# Side-chain swaps in a minibinder for a Variovorax GAF domain

The target is a GAF domain-containing protein from an unclassified Variovorax.

Target sequence: MGLPRTLQTLSSILDAEGPSNGLAFLNEGVLHRYSAIYRLSGLTLKNVLLHDKAGKLRPEYLAAIPFDSSYCQFVVRDGQFRTDNSAADTRLRGYSYPSIALSYHSVPILNPSGEIWGTLSHFDTAALPLPDDEFALLKGAAPLLASFLVEP

Starting binder sequence: SKREELREAKEEAERLFEEAKEAVEDEEDELYKKIKDLYEMLMVLFEDAMHEGTSPKQFELRFDKFMKIFDGFKEVYRKFMERLRQ

Computed backbone of the complex, before any changes:
Amino acid sequence: MGLPRTLQTLSSILDAEGPSNGLAFLNEGVLHRYSAIYRLSGLTLKNVLLHDKAGKLRPEYLAAIPFDSSYCQFVVRDGQFRTDNSAADTRLRGYSYPSIALSYHSVPILNPSGEIWGTLSHFDTAALPLPDDEFALLKGAAPLLASFLVEP
Amino acid sequence: SKREELREAKEEAERLFEEAKEAVEDEEDELYKKIKDLYEMLMVLFEDAMHEGTSPKQFELRFDKFMKIFDGFKEVYRKFMERLRQ
Repeated sequence: MGLPRTLQTLSSILDAEGPSNGLAFLNEGVLHRYSAIYRLSGLTLKNVLLHDKAGKLRPEYLAAIPFDSSYCQFVVRDGQFRTDNSAADTRLRGYSYPSIALSYHSVPILNPSGEIWGTLSHFDTAALPLPDDEFALLKGAAPLLASFLVEP
Repeated sequence: SKREELREAKEEAERLFEEAKEAVEDEEDELYKKIKDLYEMLMVLFEDAMHEGTSPKQFELRFDKFMKIFDGFKEVYRKFMERLRQ
């Protein structure tokens, strides 16, 4: 039996077990292999946390990603970015930078001044939808994670 | 078959990466690091595409993504080897 998929449950996990286990909880409810937190540092996204459903060592290419060659640029521009299938997404026509992600659903993590500190995402090499309830949970999760990751 | 094409492309990527590894003098070389990053992406896509549970539709999508990244990998490899000739 799984725990309730609520922000209250997430908050309890974060308080008791920390942000890695919080991210794992978020991943448990979705089909996506990866859930990740990236910090925007200059023009680079640096990986802060990665949950890999397969439990494998993080490949080096996921450690740091150029901002202008990432889907994160759309999170910054639009306040979120979701694609079930990047190969079929007409918004990405002409986008040439390589990415393994066919599905990517992402929200911003904000600092106390309301500026973008980074992103919280689910992604996979498969084309996968994310249920709206799970995306709503992801959106609500970002401020909870921010309190553990973002310096005042 | 596309599965056979994918295996052949994966094997070529392995060979080219090994050649780049043998040729590089400084592993912090920017082109070499890009070759390594693209190689790692190719290996992840290959493993996922060839996974026994992959549907035919998901295989096709992963195959197409792999081949696009593989073209870019070969382009970066060619630039790297050309620069070493100079």

All structures and binding effects described here are computed, not measured.

## Contacts along binder helices 2 and 3

Step 1 makes Glu40Thr, Glu47Arg and Leu61Met in the parent sequence, meaning the best design so far. Glu40 hydrogen-bonds to the backbone of target Glu60 and Tyr61, Glu47 forms a salt bridge with target Lys56, and Leu61 rests against target Leu102. Predicted affinity decreases sharply, and the variant has no reliable placement. Arginine may repel Lys56, while threonine may be too short to reach the backbone.

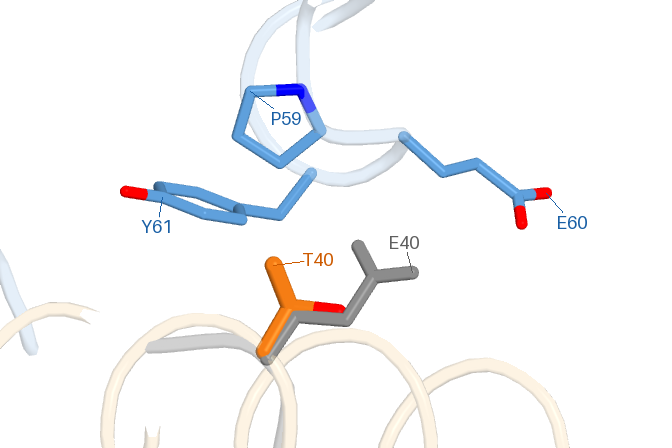
Glu40Thr, overlaid on the parent's pose near target Pro59, Glu60 and Tyr61, with the old side chain gray, the new one orange and target residues blue. Here and below, any dashes link polar atoms that lie close in one sampled model; a bond that most other predictions lack is treated as absent in the text.

Step 2 combines Asp37Val, Leu38Asn and Lys65Thr. Asp37 lies against target Tyr61 and Leu38 against Pro98, while Lys65 hydrogen-bonds to the backbone of target Ser99 and touches Leu102. Computed binding goes down, and the pose is uncertain. Threonine may not reach Ser99, though any of the swaps could contribute.

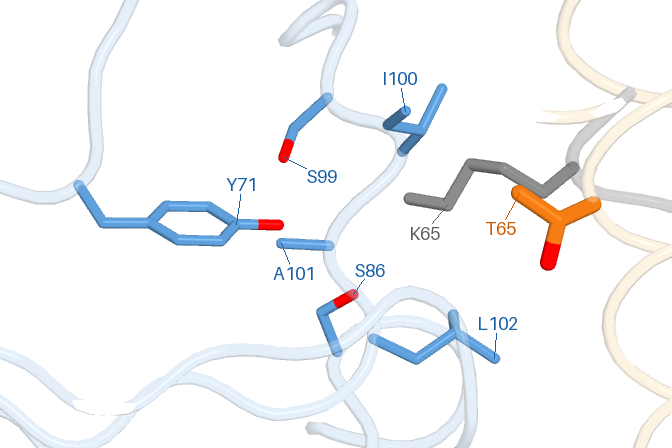
Lys65Thr near target Ser99, Ile100 and Leu102.

Step 3 pairs Lys36Ala with Lys65Ser, replacing the lysines that bind target Glu60 and Ser99. The variant is predicted to bind more weakly, with no dependable pose. Alanine cannot form a salt bridge, and serine, like threonine, may fall short of the target's backbone.

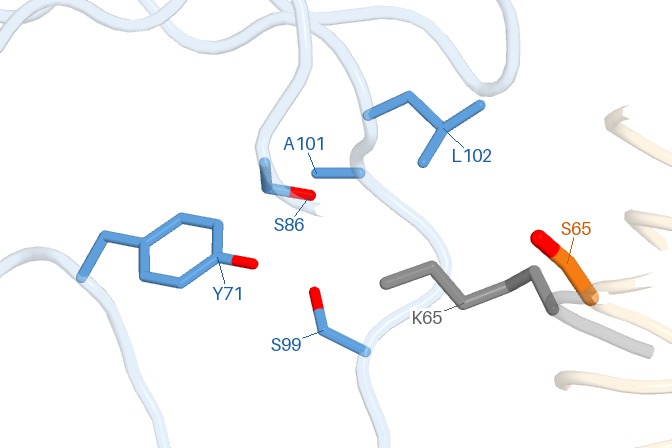
Lys65Ser near target Ser99 and Leu102.

Step 4 introduces Lys34Arg and Met41Gln. Binder Lys34 has no lasting contact, whereas Met41 nestles among target Tyr61, Pro98 and Ile100. The result is a predicted loss and an uncertain pose. Glutamine is about as long as methionine, but its polar amide probably suits this hydrophobic patch poorly.

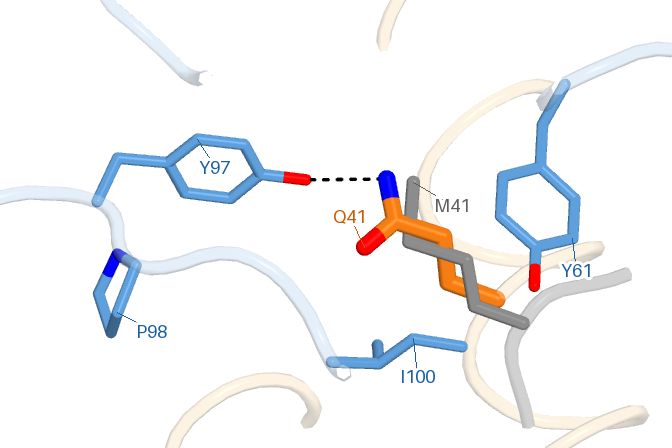
Met41Gln beside target Tyr61, Pro98 and Ile100.

Step 5 tries Lys36Val, Met41Val and Lys68Glu. Lys36 pairs with target Glu60, Met41 fills the same hydrophobic patch, and Lys68 has no regular partner. Computed binding drops steeply, leaving no trustworthy pose. Valine is nonpolar but short, so position 41 may need reach as well as hydrophobicity. Two added valines may also weaken the helix.

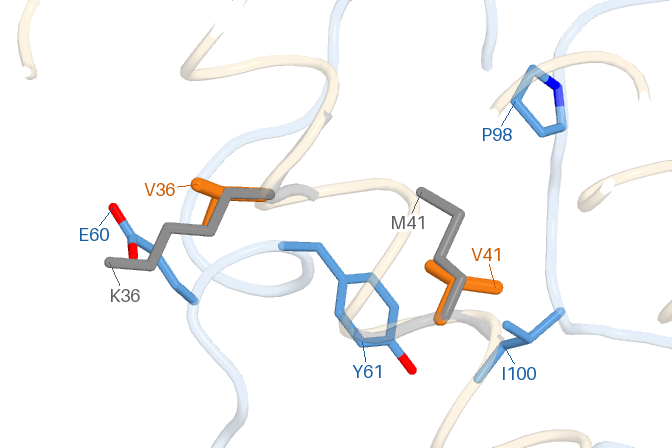
Met41Val and Lys36Val, overlaid on the parent's pose near target Glu60, Tyr61, Pro98 and Ile100.

## Around target Tyr61, Pro98 and Thr125

Step 6 makes Val44Met, Leu45Met and Gln58Lys. Val44 only grazes target Tyr34, Tyr61, Ile100 and Thr125, and Leu45 sits against the last two. Gln58 touches target Ala126 and hydrogen-bonds to the Ala127 backbone. These swaps are expected to reduce affinity greatly, and the pose is unresolved. The longer methionines may crowd the interface, and lysine may not reproduce glutamine's hydrogen bond.

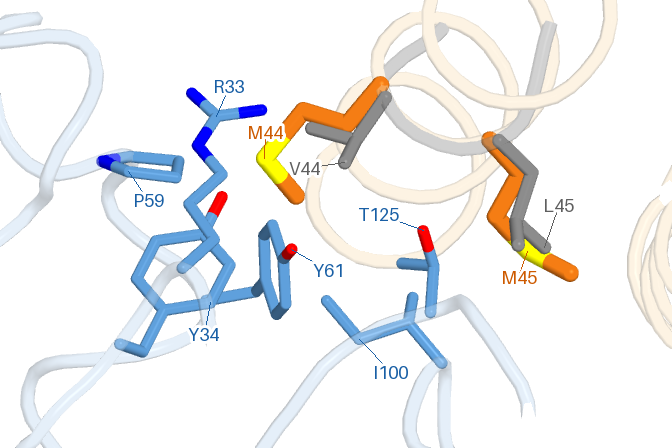
Val44Met and Leu45Met, overlaid on the parent's pose near target Tyr34, Tyr61, Ile100 and Thr125.

Step 7 couples Val44Thr, at that lightly touching position, with Gly72Tyr, at a helix 3 site without steady contact. Predicted affinity increases greatly, and both swaps enter the parent sequence. Thr44 hydrogen-bonds to target Tyr61, and Tyr72 leans on target Pro98. Threonine adds a hydroxyl in roughly valine's volume, while aromatic rings pack well against proline, so either could explain the gain. It comes despite the loss of binder Lys36's salt bridge and Glu40's packing with target Glu60, although Glu40 also escapes that residue's like charge.

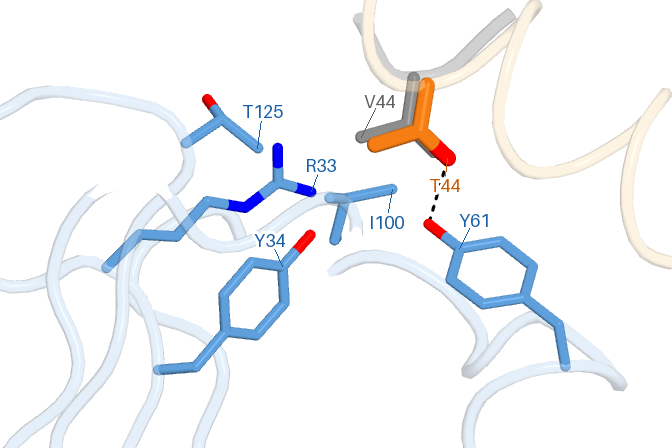
Val44Thr among target Tyr34, Tyr61, Ile100 and Thr125.

Step 8 brings Lys10Leu, Lys34Glu, Asp37Asn and Tyr72Lys. Neither original lysine engages the target, while Asp37 touches target Tyr61 and Tyr72 touches Pro98. Computed binding is essentially unchanged, so the parent sequence stays. Asn37 keeps the Tyr61 contact, but Lys72 finds no partner and binder Ile69 loses its contact with Pro98. This hints that Thr44 matters more than Tyr72, unless the other swaps compensate.

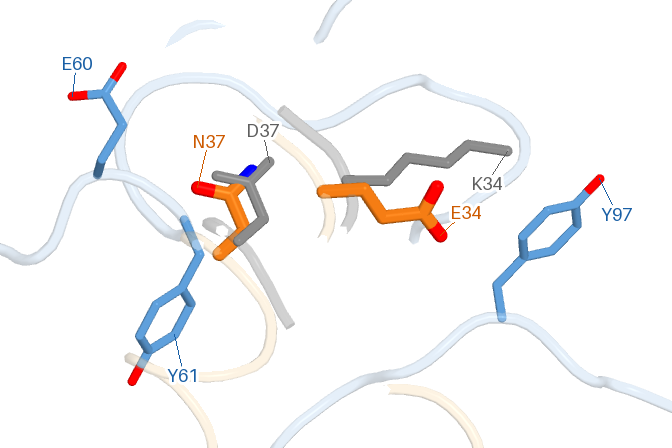
Asp37Asn and Lys34Glu near target Glu60, Tyr61 and Tyr97.

Step 9 combines Met41Val, Asp48Tyr, Arg62Tyr and Ile69Val. Met41 rests on target Tyr61 and Ile100, and Ile69 on Pro98. Asp48 and Arg62 form salt bridges with target Arg33 and Asp124, respectively, and both hydrogen-bond to Thr125. A large predicted loss follows, with no credible pose. Bulky, neutral tyrosines probably dismantle this charged network, while the valines offer less packing surface.

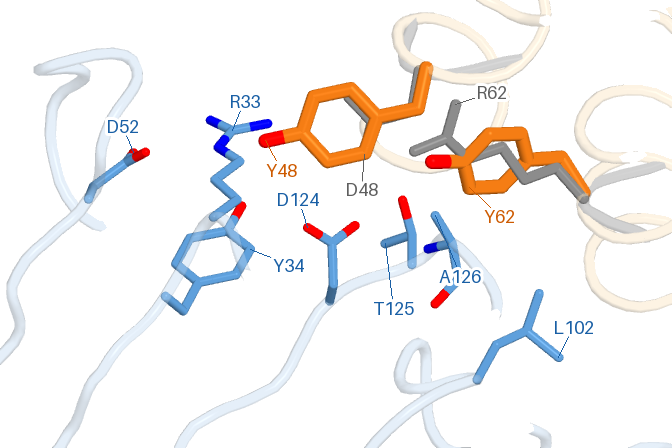
Arg62Tyr and Asp48Tyr, overlaid on the parent's pose near target Arg33, Asp124 and Thr125.

Step 10 pairs Asp48Leu with Tyr72Thr, replacing the partner of target Arg33 and Thr125 and the ring against Pro98. The variant is predicted to bind far more weakly and cannot be placed reliably. Because step 8 tolerates losing Tyr72, the likelier cause is Leu48, which supplies neither charge nor a side-chain hydrogen bond.

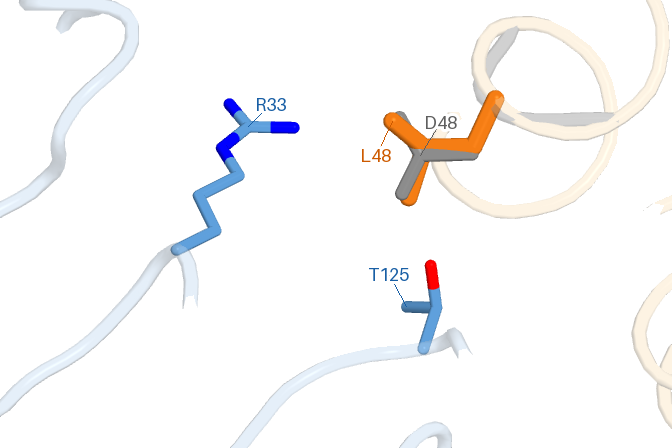
Asp48Leu, overlaid on the parent's pose beside target Arg33 and Thr125.

Step 11 makes Leu38Phe and Glu47Ser, at positions that meet target Pro98 and Lys56, respectively. Predicted affinity falls a long way, and the pose is doubtful. Serine gives up the salt bridge, and phenylalanine may be too bulky beside Pro98. Their effects cannot be separated.

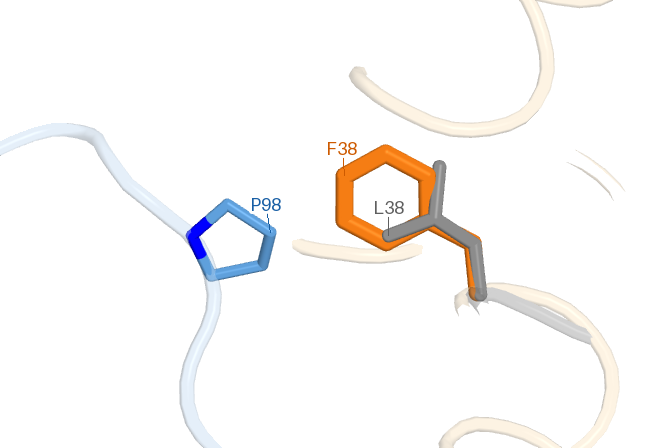
Leu38Phe, overlaid on the parent's pose beside target Pro98.

## Helix 3 and target Ser99 and Leu102

Step 12 introduces Arg62Tyr and Lys65Tyr. Arg62 engages target Asp124, Thr125 and Ala126, while Lys65 reaches Ser99 and Leu102. Computed binding goes down markedly, without a settled pose. Tyrosine cannot replace arginine's salt bridge, and two rigid rings may fit badly where flexible chains lay.

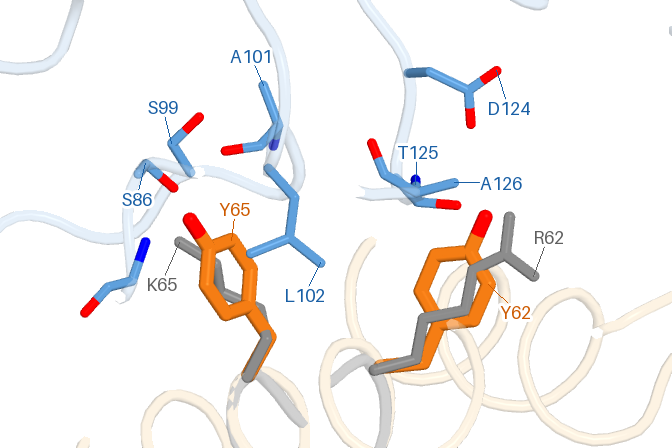
Lys65Tyr and Arg62Tyr, overlaid on the parent's pose near target Ser99, Leu102, Asp124 and Thr125.

Step 13 tries Thr44Val, His51Glu, Lys65Tyr and Tyr72Phe. Thr44 hydrogen-bonds to target Tyr61, Lys65 to the Ser99 backbone, and Tyr72 lies on Pro98. His51, in a binder loop, has no steady contact. The set is expected to reduce affinity substantially, and its pose is uncertain. Valine removes Thr44's hydroxyl, and tyrosine at 65 again accompanies a loss, so both are plausible causes.

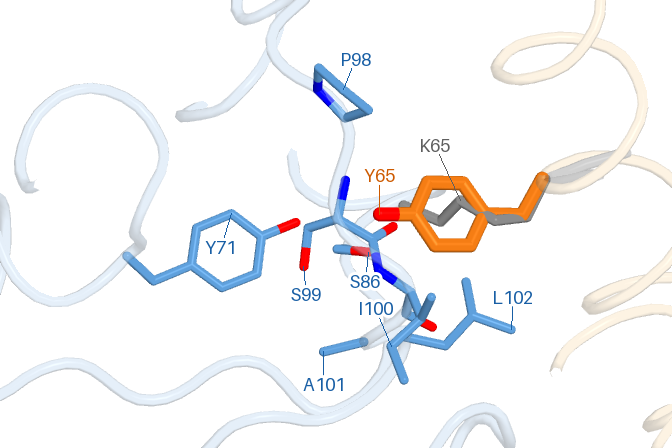
Lys65Tyr, overlaid on the parent's pose near target Pro98, Ser99 and Leu102.

Step 14 makes Ile35Val, Glu52Pro and Lys65Asn. Only Lys65 has consistent partners, target Ser99 and Leu102. The result is a predicted gain, and all three swaps join the parent sequence. Asn65 keeps the Ser99 backbone hydrogen bond, though not the Leu102 packing, and binder Glu47 now also packs against target Lys56. An amide may reach farther than serine or threonine without tyrosine's bulk. Val35 and Pro52 stay clear of the target, but proline could help by stiffening its loop.

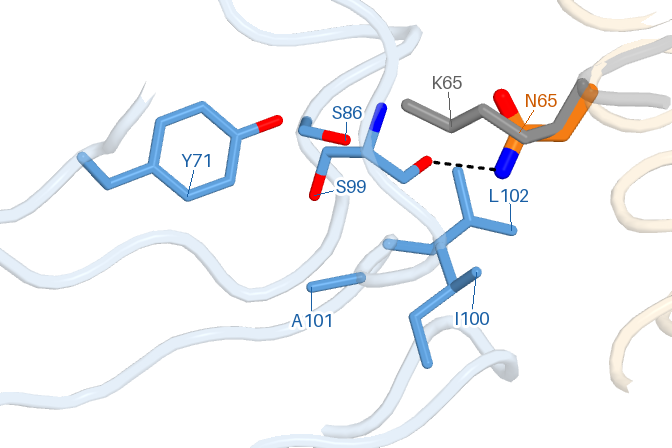
Lys65Asn near target Ser99, Ile100 and Leu102.

Step 15 combines Glu47Ser, Gln58Lys, Leu61Phe and Asn65Leu. Glu47 pairs with target Lys56, while Gln58 and Asn65 hydrogen-bond to the target backbone at Ala127 and Ser99. Leu61 just brushes target Asn85, Leu102 and Ala127. Predicted affinity decreases heavily, and no convincing pose emerges. Several polar links are probably lost together, since serine lacks charge and leucine, though close to asparagine in size, has no hydrogen-bonding side chain.

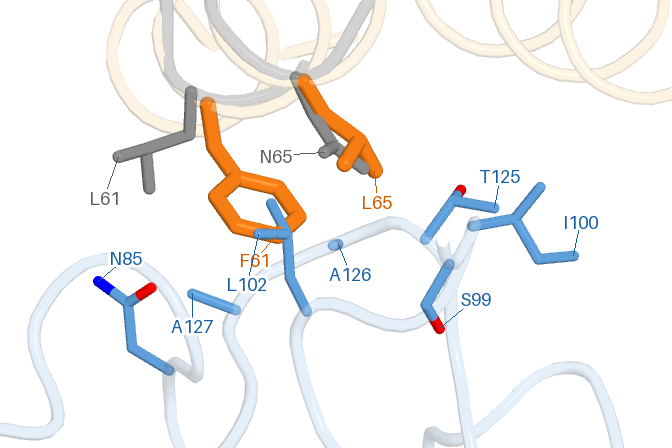
Leu61Phe and Asn65Leu, overlaid on the parent's pose near target Asn85, Ser99, Leu102 and Ala127.

## Helix 2 and target Pro59 to Tyr61

Step 16 introduces Arg3Glu, Glu30Pro, Asp37Asn and Leu38Ser. Arg3 and Glu30 make no sustained contact, Asp37 touches target Tyr61, and Leu38 touches Pro98. The variant is predicted to bind more tightly and becomes the parent sequence. Asn37 still meets Tyr61, while Glu3, Pro30 and Ser38 have no steady partners. Binder Met41 regains contact with Pro98, and Glu47 loses its extra packing on target Lys56. A small residue at 38 may leave room for Met41, but the contacts do not clearly explain the gain.

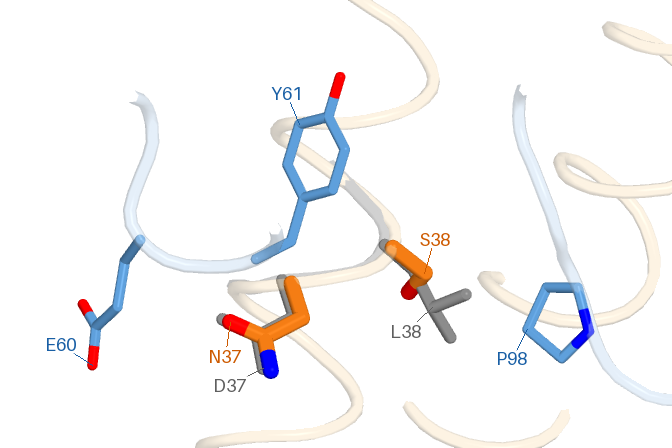
Asp37Asn and Leu38Ser near target Glu60, Tyr61 and Pro98.

Step 17 makes Glu40Trp, Gln58His and Asn65Ser. Glu40 packs against target Pro59 and Tyr61 and hydrogen-bonds to the backbone of Glu60 and Tyr61, despite Glu60's like charge. Gln58 bonds to the target backbone at Ala127, and Asn65 does so at Ser99 while again touching Leu102. Computed binding goes down sharply. Trp40 still touches Tyr61, His58 rests on Ala126 and Ser65 skims Leu102, but their hydrogen bonds to the target backbone are gone. Packing alone apparently cannot replace them.

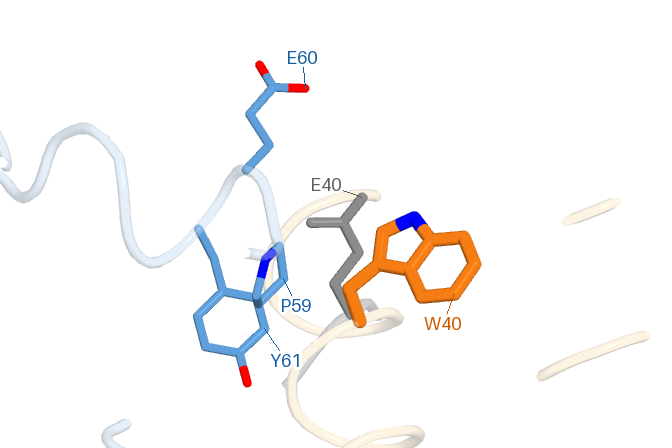
Glu40Trp beside target Pro59, Glu60 and Tyr61.

## What the target wants from a binder

The best design comes from step 16 and carries Arg3Glu, Glu30Pro, Ile35Val, Asp37Asn, Leu38Ser, Val44Thr, Glu52Pro, Lys65Asn and Gly72Tyr. It is predicted to bind far more tightly than the starting binder, with a confidently modelled interface.

Final binder sequence: SKEEELREAKEEAERLFEEAKEAVEDEEDPLYKKVKNSYEMLMTLFEDAMHPGTSPKQFELRFDNFMKIFDYFKEVYRKFMERLRQ

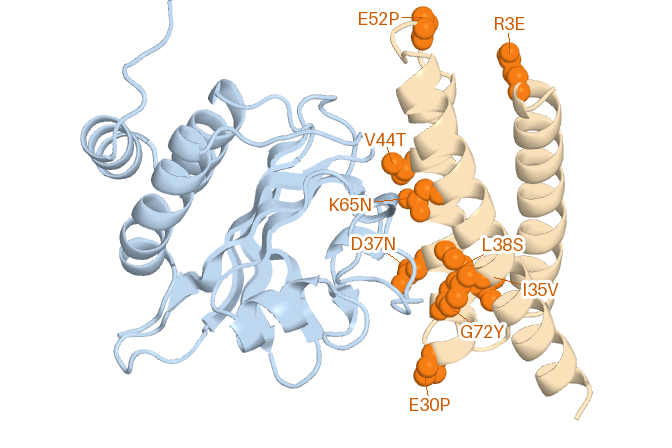
The final complex, with the target pale blue, the binder pale orange and side chains that differ from the start as orange spheres.

Because the swaps come in groups, each single-position preference is an inference. The predictions favor a hydrophobic center, with a long nonpolar residue at binder position 41 and leucine at 45 covering target Ile100 and its surroundings. Binder Leu61 meets target Leu102, while Ile69 and Tyr72 cover target Pro98, although that tyrosine appears replaceable.

Around this center, they favor matched charges: binder Glu47 for target Lys56, Asp48 for Arg33, and Arg62 for Asp124. Binder Lys36's salt bridge to target Glu60 is present in the final model but seems less essential. They also favor polar side chains of the right length, with binder Thr44 bonding to target Tyr61 and with Glu40, Gln58 and Asn65 bonding to the target's backbone.

The predictions argue against removing these charges, shortening Met41 or making it polar, and placing bulky aromatics at 38, 40, 48, 62 or 65. At position 65, they favor an amide or the original lysine over a short hydroxyl or a nonpolar side chain.